# A nanobody against an actinomycete anti-sigma factor

The target is an anti-sigma factor from Actinomycetes.

Target sequence: MAWTRQDQPQQAGTTEPRPDVELRLPAESVYAAVVRTTAAGLAARLDFTIDDIEDLRIAMSEATALVIPTADPGSDVFCRFTFGPGAGLLTVEIEAETTDEPTLDPNGFAWQVLDTLAQDASARSGDGRFAIRFTVRSQLAPQMSGPDR

Starting nanobody sequence: EVQLVESGGGLVQPGGSLRLSCAASGFTFSSYAMSWVRQAPGKGLEWIGRINSGGSTYYNPSLKSLVTISRDNSKNTLYLQMNSLRAEDTATYYCARSKWDIVGPPPNPLEDLDYWGQGTTVTVSS

Predicted starting complex, target first:
């Protein structure tokens, strides 16, 4: 017998906020450059330094390399960008449709690079999807004492 | 059908220790991240922590020194070890399955829980 507690989170649990920018691309490595270029352009408008943008490009390269190959043949990859909260933060999520439910190796080189370059990097697998989410911060942005969130 | 059954609750004196168990069936236990959640009388749900399929744990920062989560995939069993219990730890303790297998901090730890046990009550009282 399975059961679910009815007083659990109806609040934030049903949907995440819409991203500020979303790309839908065929799940092919050739499109990773489009994703990286978009990320760099967004970061340039958020007062990211040239060094911060280079770190972002490396993080995007590692994240796309982890996600795109997991995708089912003929499927799409979604890349989502969210600004904030506060100045100089960019959150990226890259998600593939996959029935294989891949296992992330937290000791793998690509993951270690991503985890080093970004804040709060996480990977999740399930429900026919595999996603990596991470946040990068501009070194020059004013520190936000974020009471929100 | 998914079933989660907690056990090991009961009355314990302040300063004591207690280990809770959660027996899982109806799914491939070893493939899922699992969480413990508690609810004190008259309070909301408090997420305790998570252990993923590979054994990686992540704890609520306010509780991490007090609890240890482990799993035995050969027995389809999740465990919560609690030490140095206080009256404030009186609660119903639930195990729950995450719909995601996760590495790193969960963005919405309670939102990701799709199946819950019935709970086991722990009372810390002199």
């Amino acid at each position: 017998m399975a059961w679910t507690r009815q007083d659990q989170p109806q609040q934030a649990g049903t949907t995440e906020p819409r991203p500020d920018v979303e790309l839908r691309l065929p799940a092919e490595s050739v499109y990773a450059a489009v994703v990286r270029t978009t990320a760099a352009g967004l970061a340039a408008r958020l007062d990211f330094t040239i060094d911060d943008i280079e770190d972002l490009r490396i993080a995007m390269s590692e994240a796309t390399a982890l996600v795109i190959p997991t995708a089912d043949p003929g499927s799409d990859v979604f890349c989502r960008f969210t600004f904030g909260p506060g100045a100089g933060l960019l959150t990226v999520e890259i998600e593939a449709e996959t029935t294989d439910e891949p296992t992330l190796d937290p000791n793998g080189f690509a993951w270690q690079v991503l985890d080093t370059l970004a804040q709060d990097a996480s990977a999740r697998s399930g429900d026919g999807r595999f996603a990596i989410r991470f946040t990068v911060r501009s070194q020059l942005a004013p520190q936000m004492s974020g009471p929100d969130r | 059908e998914v079933q989660l059954v907690e056990s090991g609750g009961g009355l314990v004196q302040p300063g004591g220790s207690l280990r809770l168990s959660c027996a899982a069936s109806g799914f491939t236990f070893s493939s899922y991240a699992m969480s413990w959640v508690r609810q004190a009388p008259g309070k909301g749900l408090e997420w305790i922590g998570r252990i993923n399929s590979g054994g990686s744990t992540y704890y609520n920062p306010s509780l991490k020194s007090l609890v240890t989560i482990s799993r035995d995939n050969s027995k389809n069993t999740l465990y919560l070890q609690m030490n140095s219990l206080r009256a404030e730890d009186t609660a119903t303790y639930y195990c729950a399955r995450s719909k995601w297998d996760i590495v790193g901090p969960p963005p919405n730890p309670l939102e990701d829980l799709d199946y819950w046990g019935q709970g086991t009550t722990v009372t810390v009282s002199s």

All structures and binding outcomes here are computational predictions, not experimental measurements.

## CDR2 and the start of CDR3

The first variant mutates Ser56 to Tyr in the binder's CDR2, where the serine has no lasting contact with the target. It is predicted to bind more tightly and becomes the incumbent, the design on which further mutations are made. Tyr56 lies against target Pro106, and the pose shifts so that binder Trp100 also reaches target Asp127. Aromatic rings stack well on proline, and this one probably spans a gap that serine cannot.

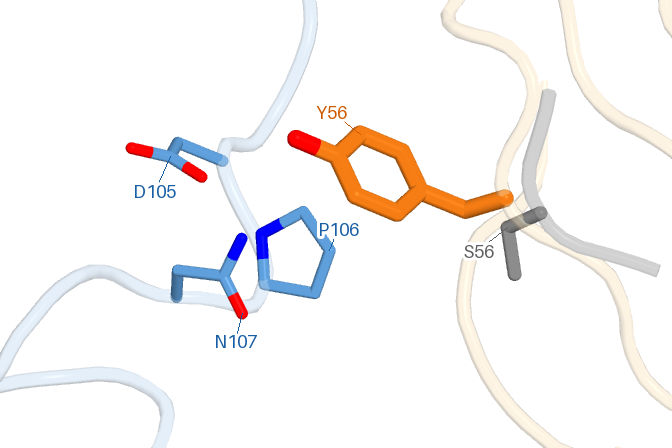
Ser56 to Tyr beside target Asp105, Pro106 and Asn107, with the old side chain gray, the new one orange and target residues blue. The close-ups each come from a single predicted structure, whose polar contacts are dashed; the description keeps to bonds found in a majority of the models.

In CDR3, Lys99 to Arg replaces another residue without a steady partner. Predicted binding is about the same, so lysine stays. The arginine forms a salt bridge with target Asp127 in a shifted pose, but the pairing may only repay the cost of shedding water.

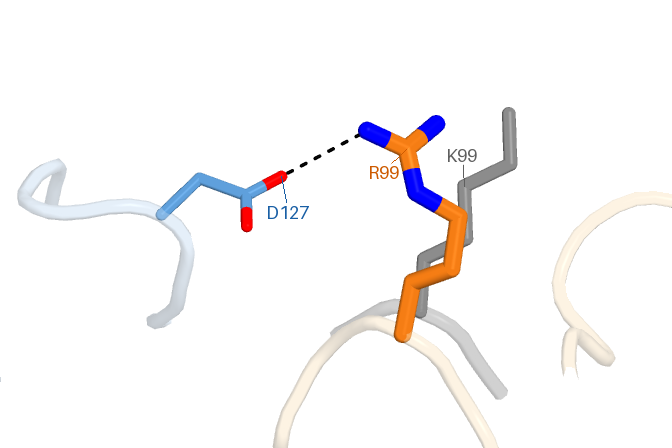
Lys99 to Arg near target Asp127.

Asp101 to Tyr alters a binder residue whose backbone hydrogen-bonds to that of target Ser125. This variant is predicted to bind far more weakly and is dropped. It has no reliable placement on the target, so we can only suspect that the ring crowds the backbone pairing.

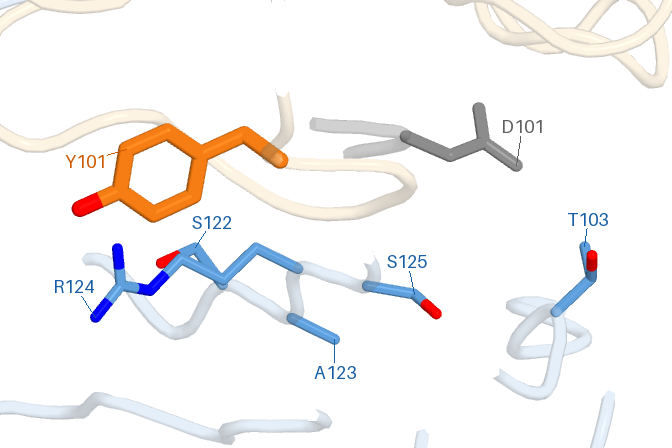
Asp101 to Tyr, overlaid on the earlier pose, near target Ser122 to Ser125.

## CDR3 along the target strand, with CDR1 and CDR2

Ala33 to Ser in CDR1 comes together with Pro107 to Ala in CDR3. Ala33 has no steady contact, and Pro107 only grazes target Arg133. The prediction is for tighter binding, and both mutations are carried forward. The pose shifts, yet neither new residue holds a contact, so the contacts do not explain the gain.

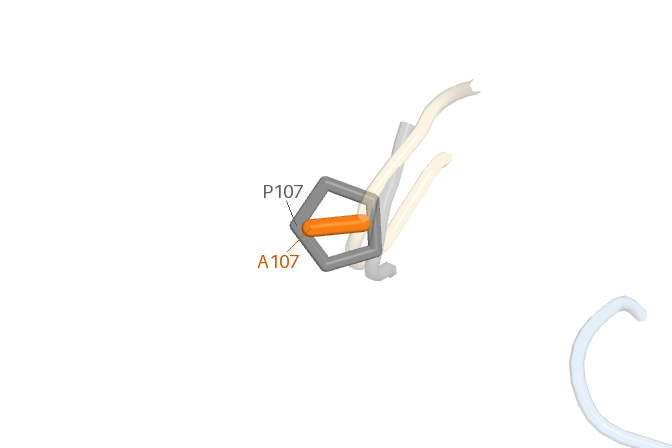
Pro107 to Ala, with the old binder overlaid on the new pose and no target residue near enough to draw.

The next variant changes binder Tyr58 to Leu and Gly104 to Leu. At this stage the tyrosine rests on target Trp3, while the glycine skims target Ala121 and Ser122. Binding is predicted to be much weaker, and the incumbent stands. No trustworthy pose emerges. Leucine may not fit beside the strand, though losing the tyrosine ring could also matter.

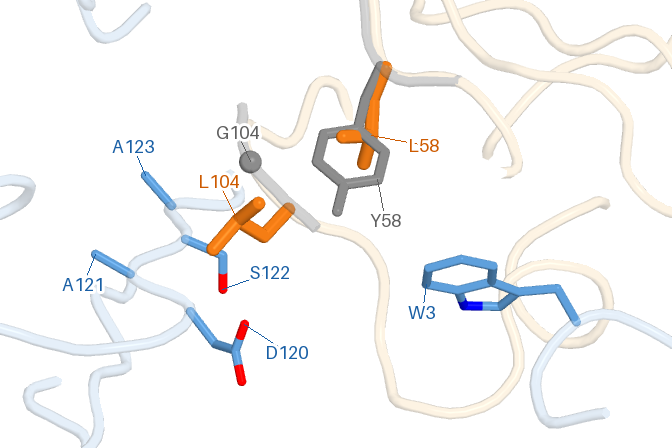
Gly104 to Leu and Tyr58 to Leu, overlaid on the earlier pose, with target Trp3 and Asp120 to Ala123.

Binder Lys99 to Arg returns on the updated incumbent, where the lysine still lacks a partner. Again predicted binding hardly moves, and the mutation is left out. The salt bridge to target Asp127 reappears, so it seems to be worth little in either background.

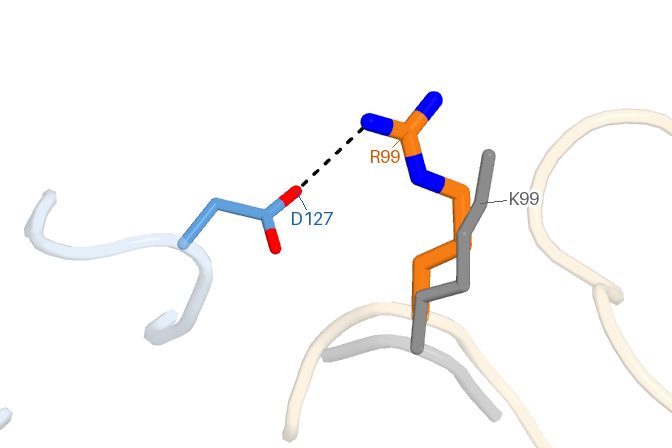
Lys99 to Arg in the updated binder, beside target Asp127.

Phe29 to Leu in CDR1 is paired with Pro105 to Arg in CDR3. Phe29 makes no steady contact, and Pro105 sits against target Asp120. The pair is predicted to bind far more tightly, making this the incumbent.

Leu29 stays out of contact, but Arg105 forms a backbone hydrogen bond with the backbone of target Ala121. As the pose shifts, binder Pro106 settles on target Ser122, binder Ala107 meets target Asp120, and binder Asp112 gains a salt bridge to target Arg124. Proline restricts the backbone and lacks an amide hydrogen, so removing it plausibly helps CDR3 lie along the strand. A contribution from Leu29 cannot be excluded.

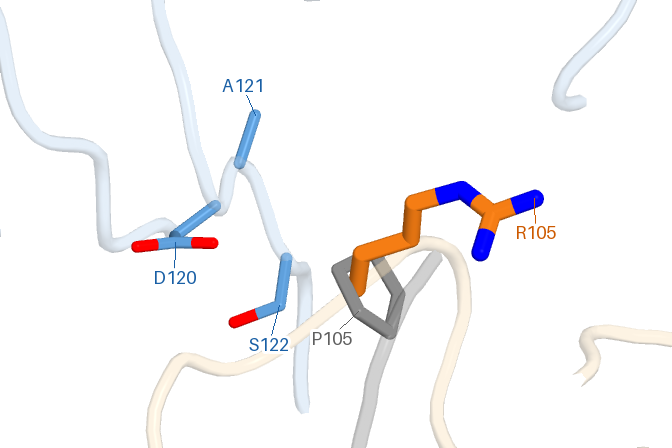
Pro105 to Arg alongside target Asp120, Ala121 and Ser122.

Binder Tyr56 to Gly and Ala107 to Pro follow, at residues that lean on target Pro106 and Asp120, respectively. The variant is predicted to bind more weakly and is set aside. In the altered pose Gly56 has no steady contact, while Pro107 still meets target Asp120. Losing the ring and stiffening the loop are both plausible costs, consistent with the earlier changes at these positions.

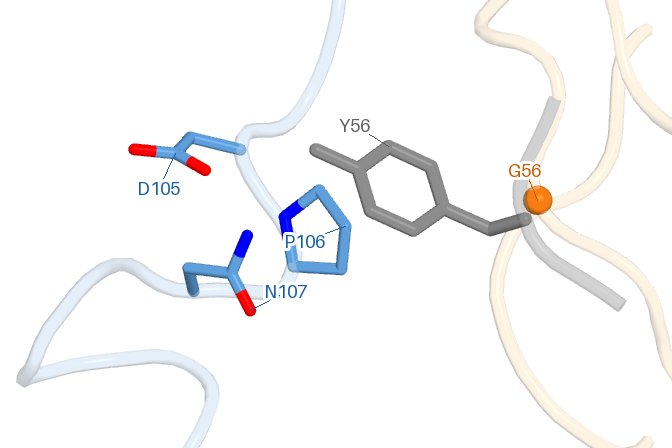
Tyr56 to Gly near target Asp105, Pro106 and Asn107.

Binder Gly104 to Met is made alone, at a glycine now in light contact with target Trp111, Ala121 and Ser122. Predicted binding weakens sharply, and glycine is retained. As with leucine here, no dependable pose is found. Position 104 probably has little room for a side chain, or needs a backbone shape that glycine adopts easily.

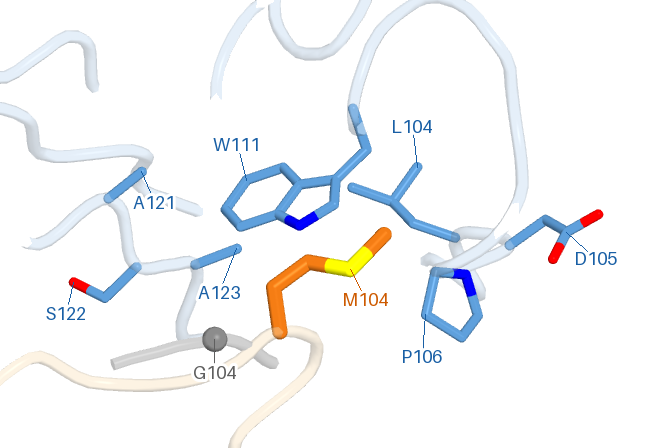
Gly104 to Met among target Leu104, Trp111 and Ala121 to Ala123.

## The target's arginines and hydrophobic patch

One variant combines binder Tyr56 to Arg with Glu111 to Gln. The tyrosine covers target Pro106, and the glutamate forms salt bridges with target Arg124 and Arg133. Weaker binding is predicted, so neither is kept. Arg56 still lies on the proline, whereas Gln111 trades the salt bridges for a hydrogen bond to target Glu16. Removing a negative charge beside the target's arginines is a likely cost, but arginine may also be a poorer cover for proline than tyrosine.

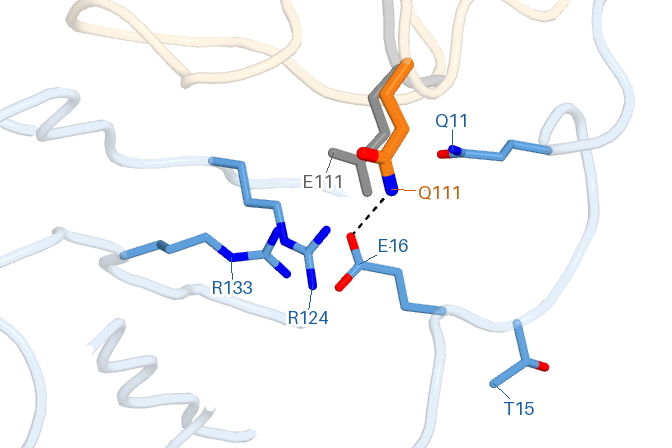
Glu111 to Gln with target Glu16, Arg124 and Arg133.

Val103 to Ala and Ala107 to Val both fall in CDR3. Val103 nestles against target Leu104, Pro106 and Trp111 and pairs its backbone with target Ala123, while Ala107 touches target Asp120. This variant is predicted to bind far more weakly and is discarded.

Ala103 keeps the backbone bond and the contact with target Leu104 but no longer reaches the proline or tryptophan. Val107 remains on target Asp120, and the shifted pose takes binder Trp100 off target Ser125. An underfilled hydrophobic patch is the likeliest explanation, although the mutations are not tested separately.

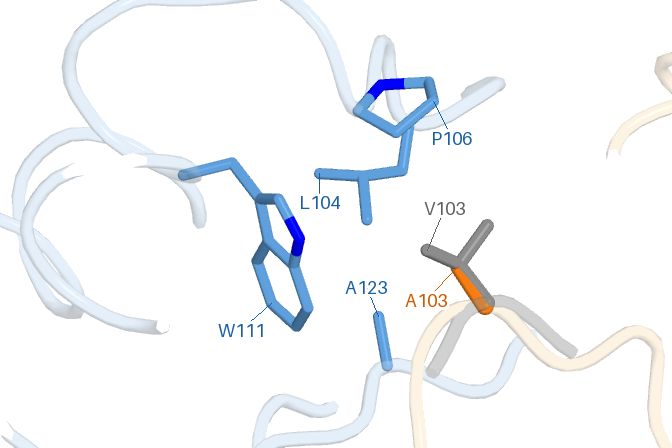
Val103 to Ala with target Leu104, Pro106, Trp111 and Ala123.

## The later part of CDR3

Next come binder Pro106 to Met and Asp112 to Gln. The proline rests on target Ser122, and the aspartate pairs with target Arg124. The result is weaker predicted binding, leaving the incumbent in place. Met106 only brushes the serine, and Gln112 has no steady partner. With the pose shifted, binder Arg105 hydrogen-bonds to the backbone of target Gln119 and takes over the contact with target Asp120 from binder Ala107. The proline may have been shaping the loop usefully, and the lost salt bridge may add to the cost.

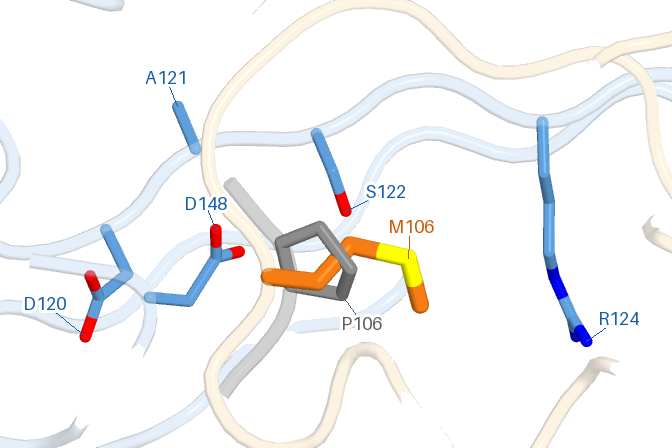
Binder Pro106 to Met near target Asp120, Ser122 and Arg124.

Asp114 to Glu lengthens a binder side chain that just reaches target Arg5 and Gln8. Predicted binding is essentially unchanged, and aspartate stays. The pose moves and the glutamate grazes target Thr4, which suggests a peripheral position.

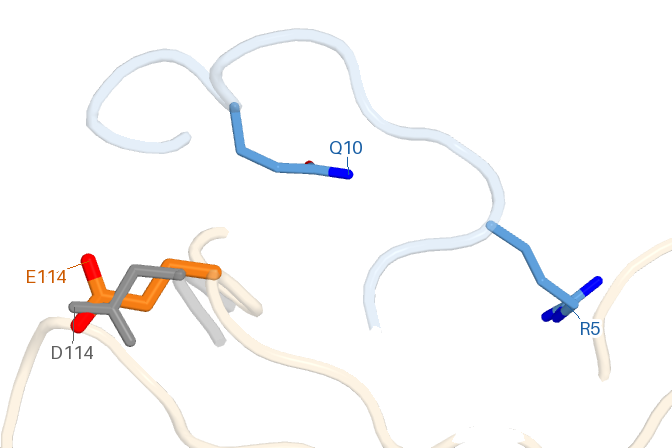
Asp114 to Glu with target Arg5 and Gln10.

Binder Arg105 to Val replaces the residue whose backbone pairs with target Ala121. The variant is predicted to bind about as tightly as the incumbent, which keeps its arginine. In a shifted pose, Val105 makes only glancing contact with target Asp120, Ala121 and Ser122. Neither the positive charge nor that backbone bond appears essential, so any earlier gain at this position more likely came from losing proline.

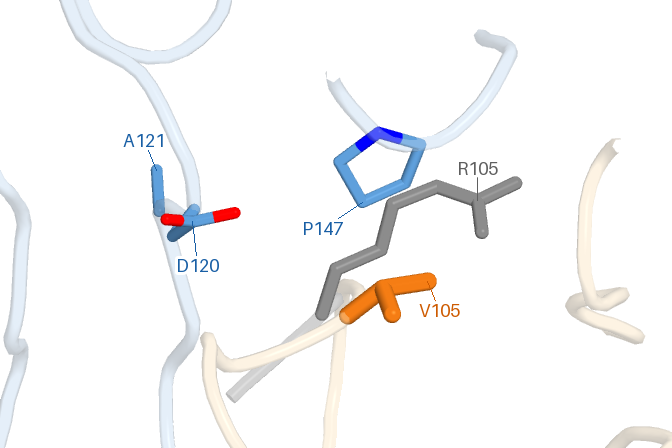
Arg105 to Val near target Asp120, Ala121 and Pro147.

## Around target Ala123 and Ser125

Binder Tyr58 to Ile accompanies Val103 to Trp. Tyr58 by now only brushes target Pro106, while Val103 occupies the patch formed by target Leu104, Pro106 and Trp111. Together they are predicted to weaken binding, and both are rejected.

Ile58 has no lasting contact. In the new pose Trp103 keeps the backbone pairing with target Ala123, spreads over target Thr103, Leu104, Ala123 and Ser125, and hydrogen-bonds to the leucine's backbone. Like alanine, however, it loses target Pro106 and Trp111. Fitting this patch may matter more than adding contacts, though the change at position 58 could share the blame.

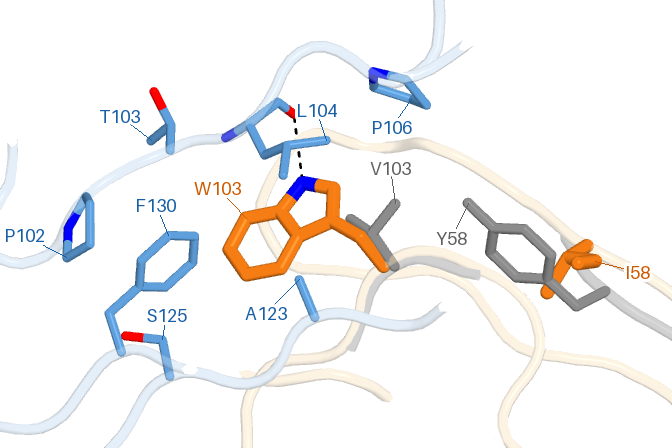
Val103 to Trp and Tyr58 to Ile with target Thr103, Leu104, Pro106, Ala123 and Ser125.

Binder Trp100 to Asp is combined with Asp112 to Gln. The tryptophan lies across target Arg124 to Asp127, and Asp112 forms a salt bridge with target Arg124. Predicted binding stays about level, and the incumbent is unchanged.

Asp100 still contacts target Arg124 and Ser125, but sits near the like charge of target Asp127. Gln112 scarcely reaches the arginine, and binder Gln3 picks up target Met1. Neither the large ring nor this salt bridge seems indispensable, although compensating effects could hide their value.

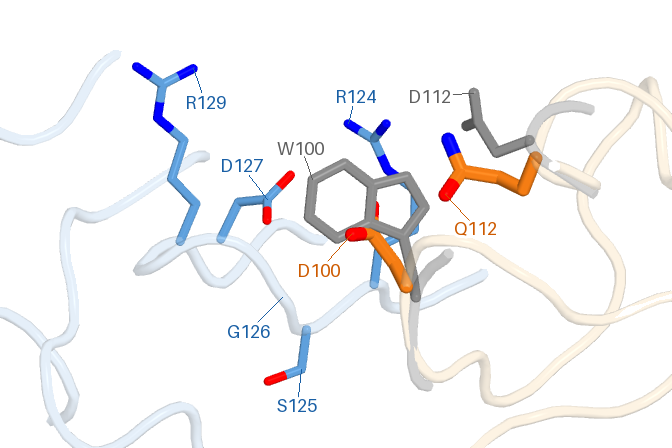
Trp100 to Asp and Asp112 to Gln with target Arg124, Ser125, Asp127 and Arg129.

## The whole interface

The best design carries Phe29 to Leu, Ala33 to Ser, Ser56 to Tyr, Pro105 to Arg and Pro107 to Ala. It is predicted to bind far more tightly than the starting nanobody, with a confidently modelled interface.

Final nanobody sequence: EVQLVESGGGLVQPGGSLRLSCAASGFTLSSYSMSWVRQAPGKGLEWIGRINSGGYTYYNPSLKSLVTISRDNSKNTLYLQMNSLRAEDTATYYCARSKWDIVGRPANPLEDLDYWGQGTTVTVSS

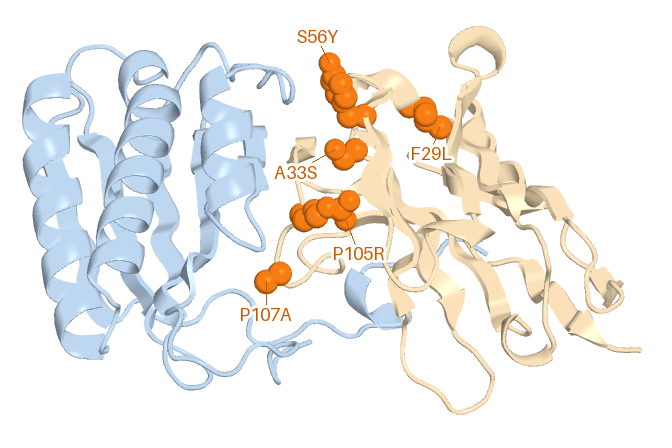
The final complex, with the target pale blue, the binder pale orange and side chains that differ from the start as orange spheres.

The predictions favor a CDR3 that runs along the target's strand, with binder residues 101 and 103 pairing backbone to backbone with target Ser125 and Ala123. They favor a medium-sized hydrophobic side chain at binder position 103, where valine reaches target Leu104, Pro106 and Trp111, and an aromatic ring at binder position 56 over that same proline. An acidic residue at binder position 111, facing target Arg124 and Arg133, also looks useful. Within CDR3, the preferred pattern is Asp101, Gly104, arginine or valine at 105, Pro106 and Ala107, although several of these preferences rest on paired mutations.

The changes to avoid in the binder, by these predictions, are bulk at 101 or 104, a much smaller or larger residue at 103, and proline at 105 or 107. An added salt bridge to target Asp127 brings no predicted benefit, and the fit of the loop against the strand and hydrophobic patch appears to count for more.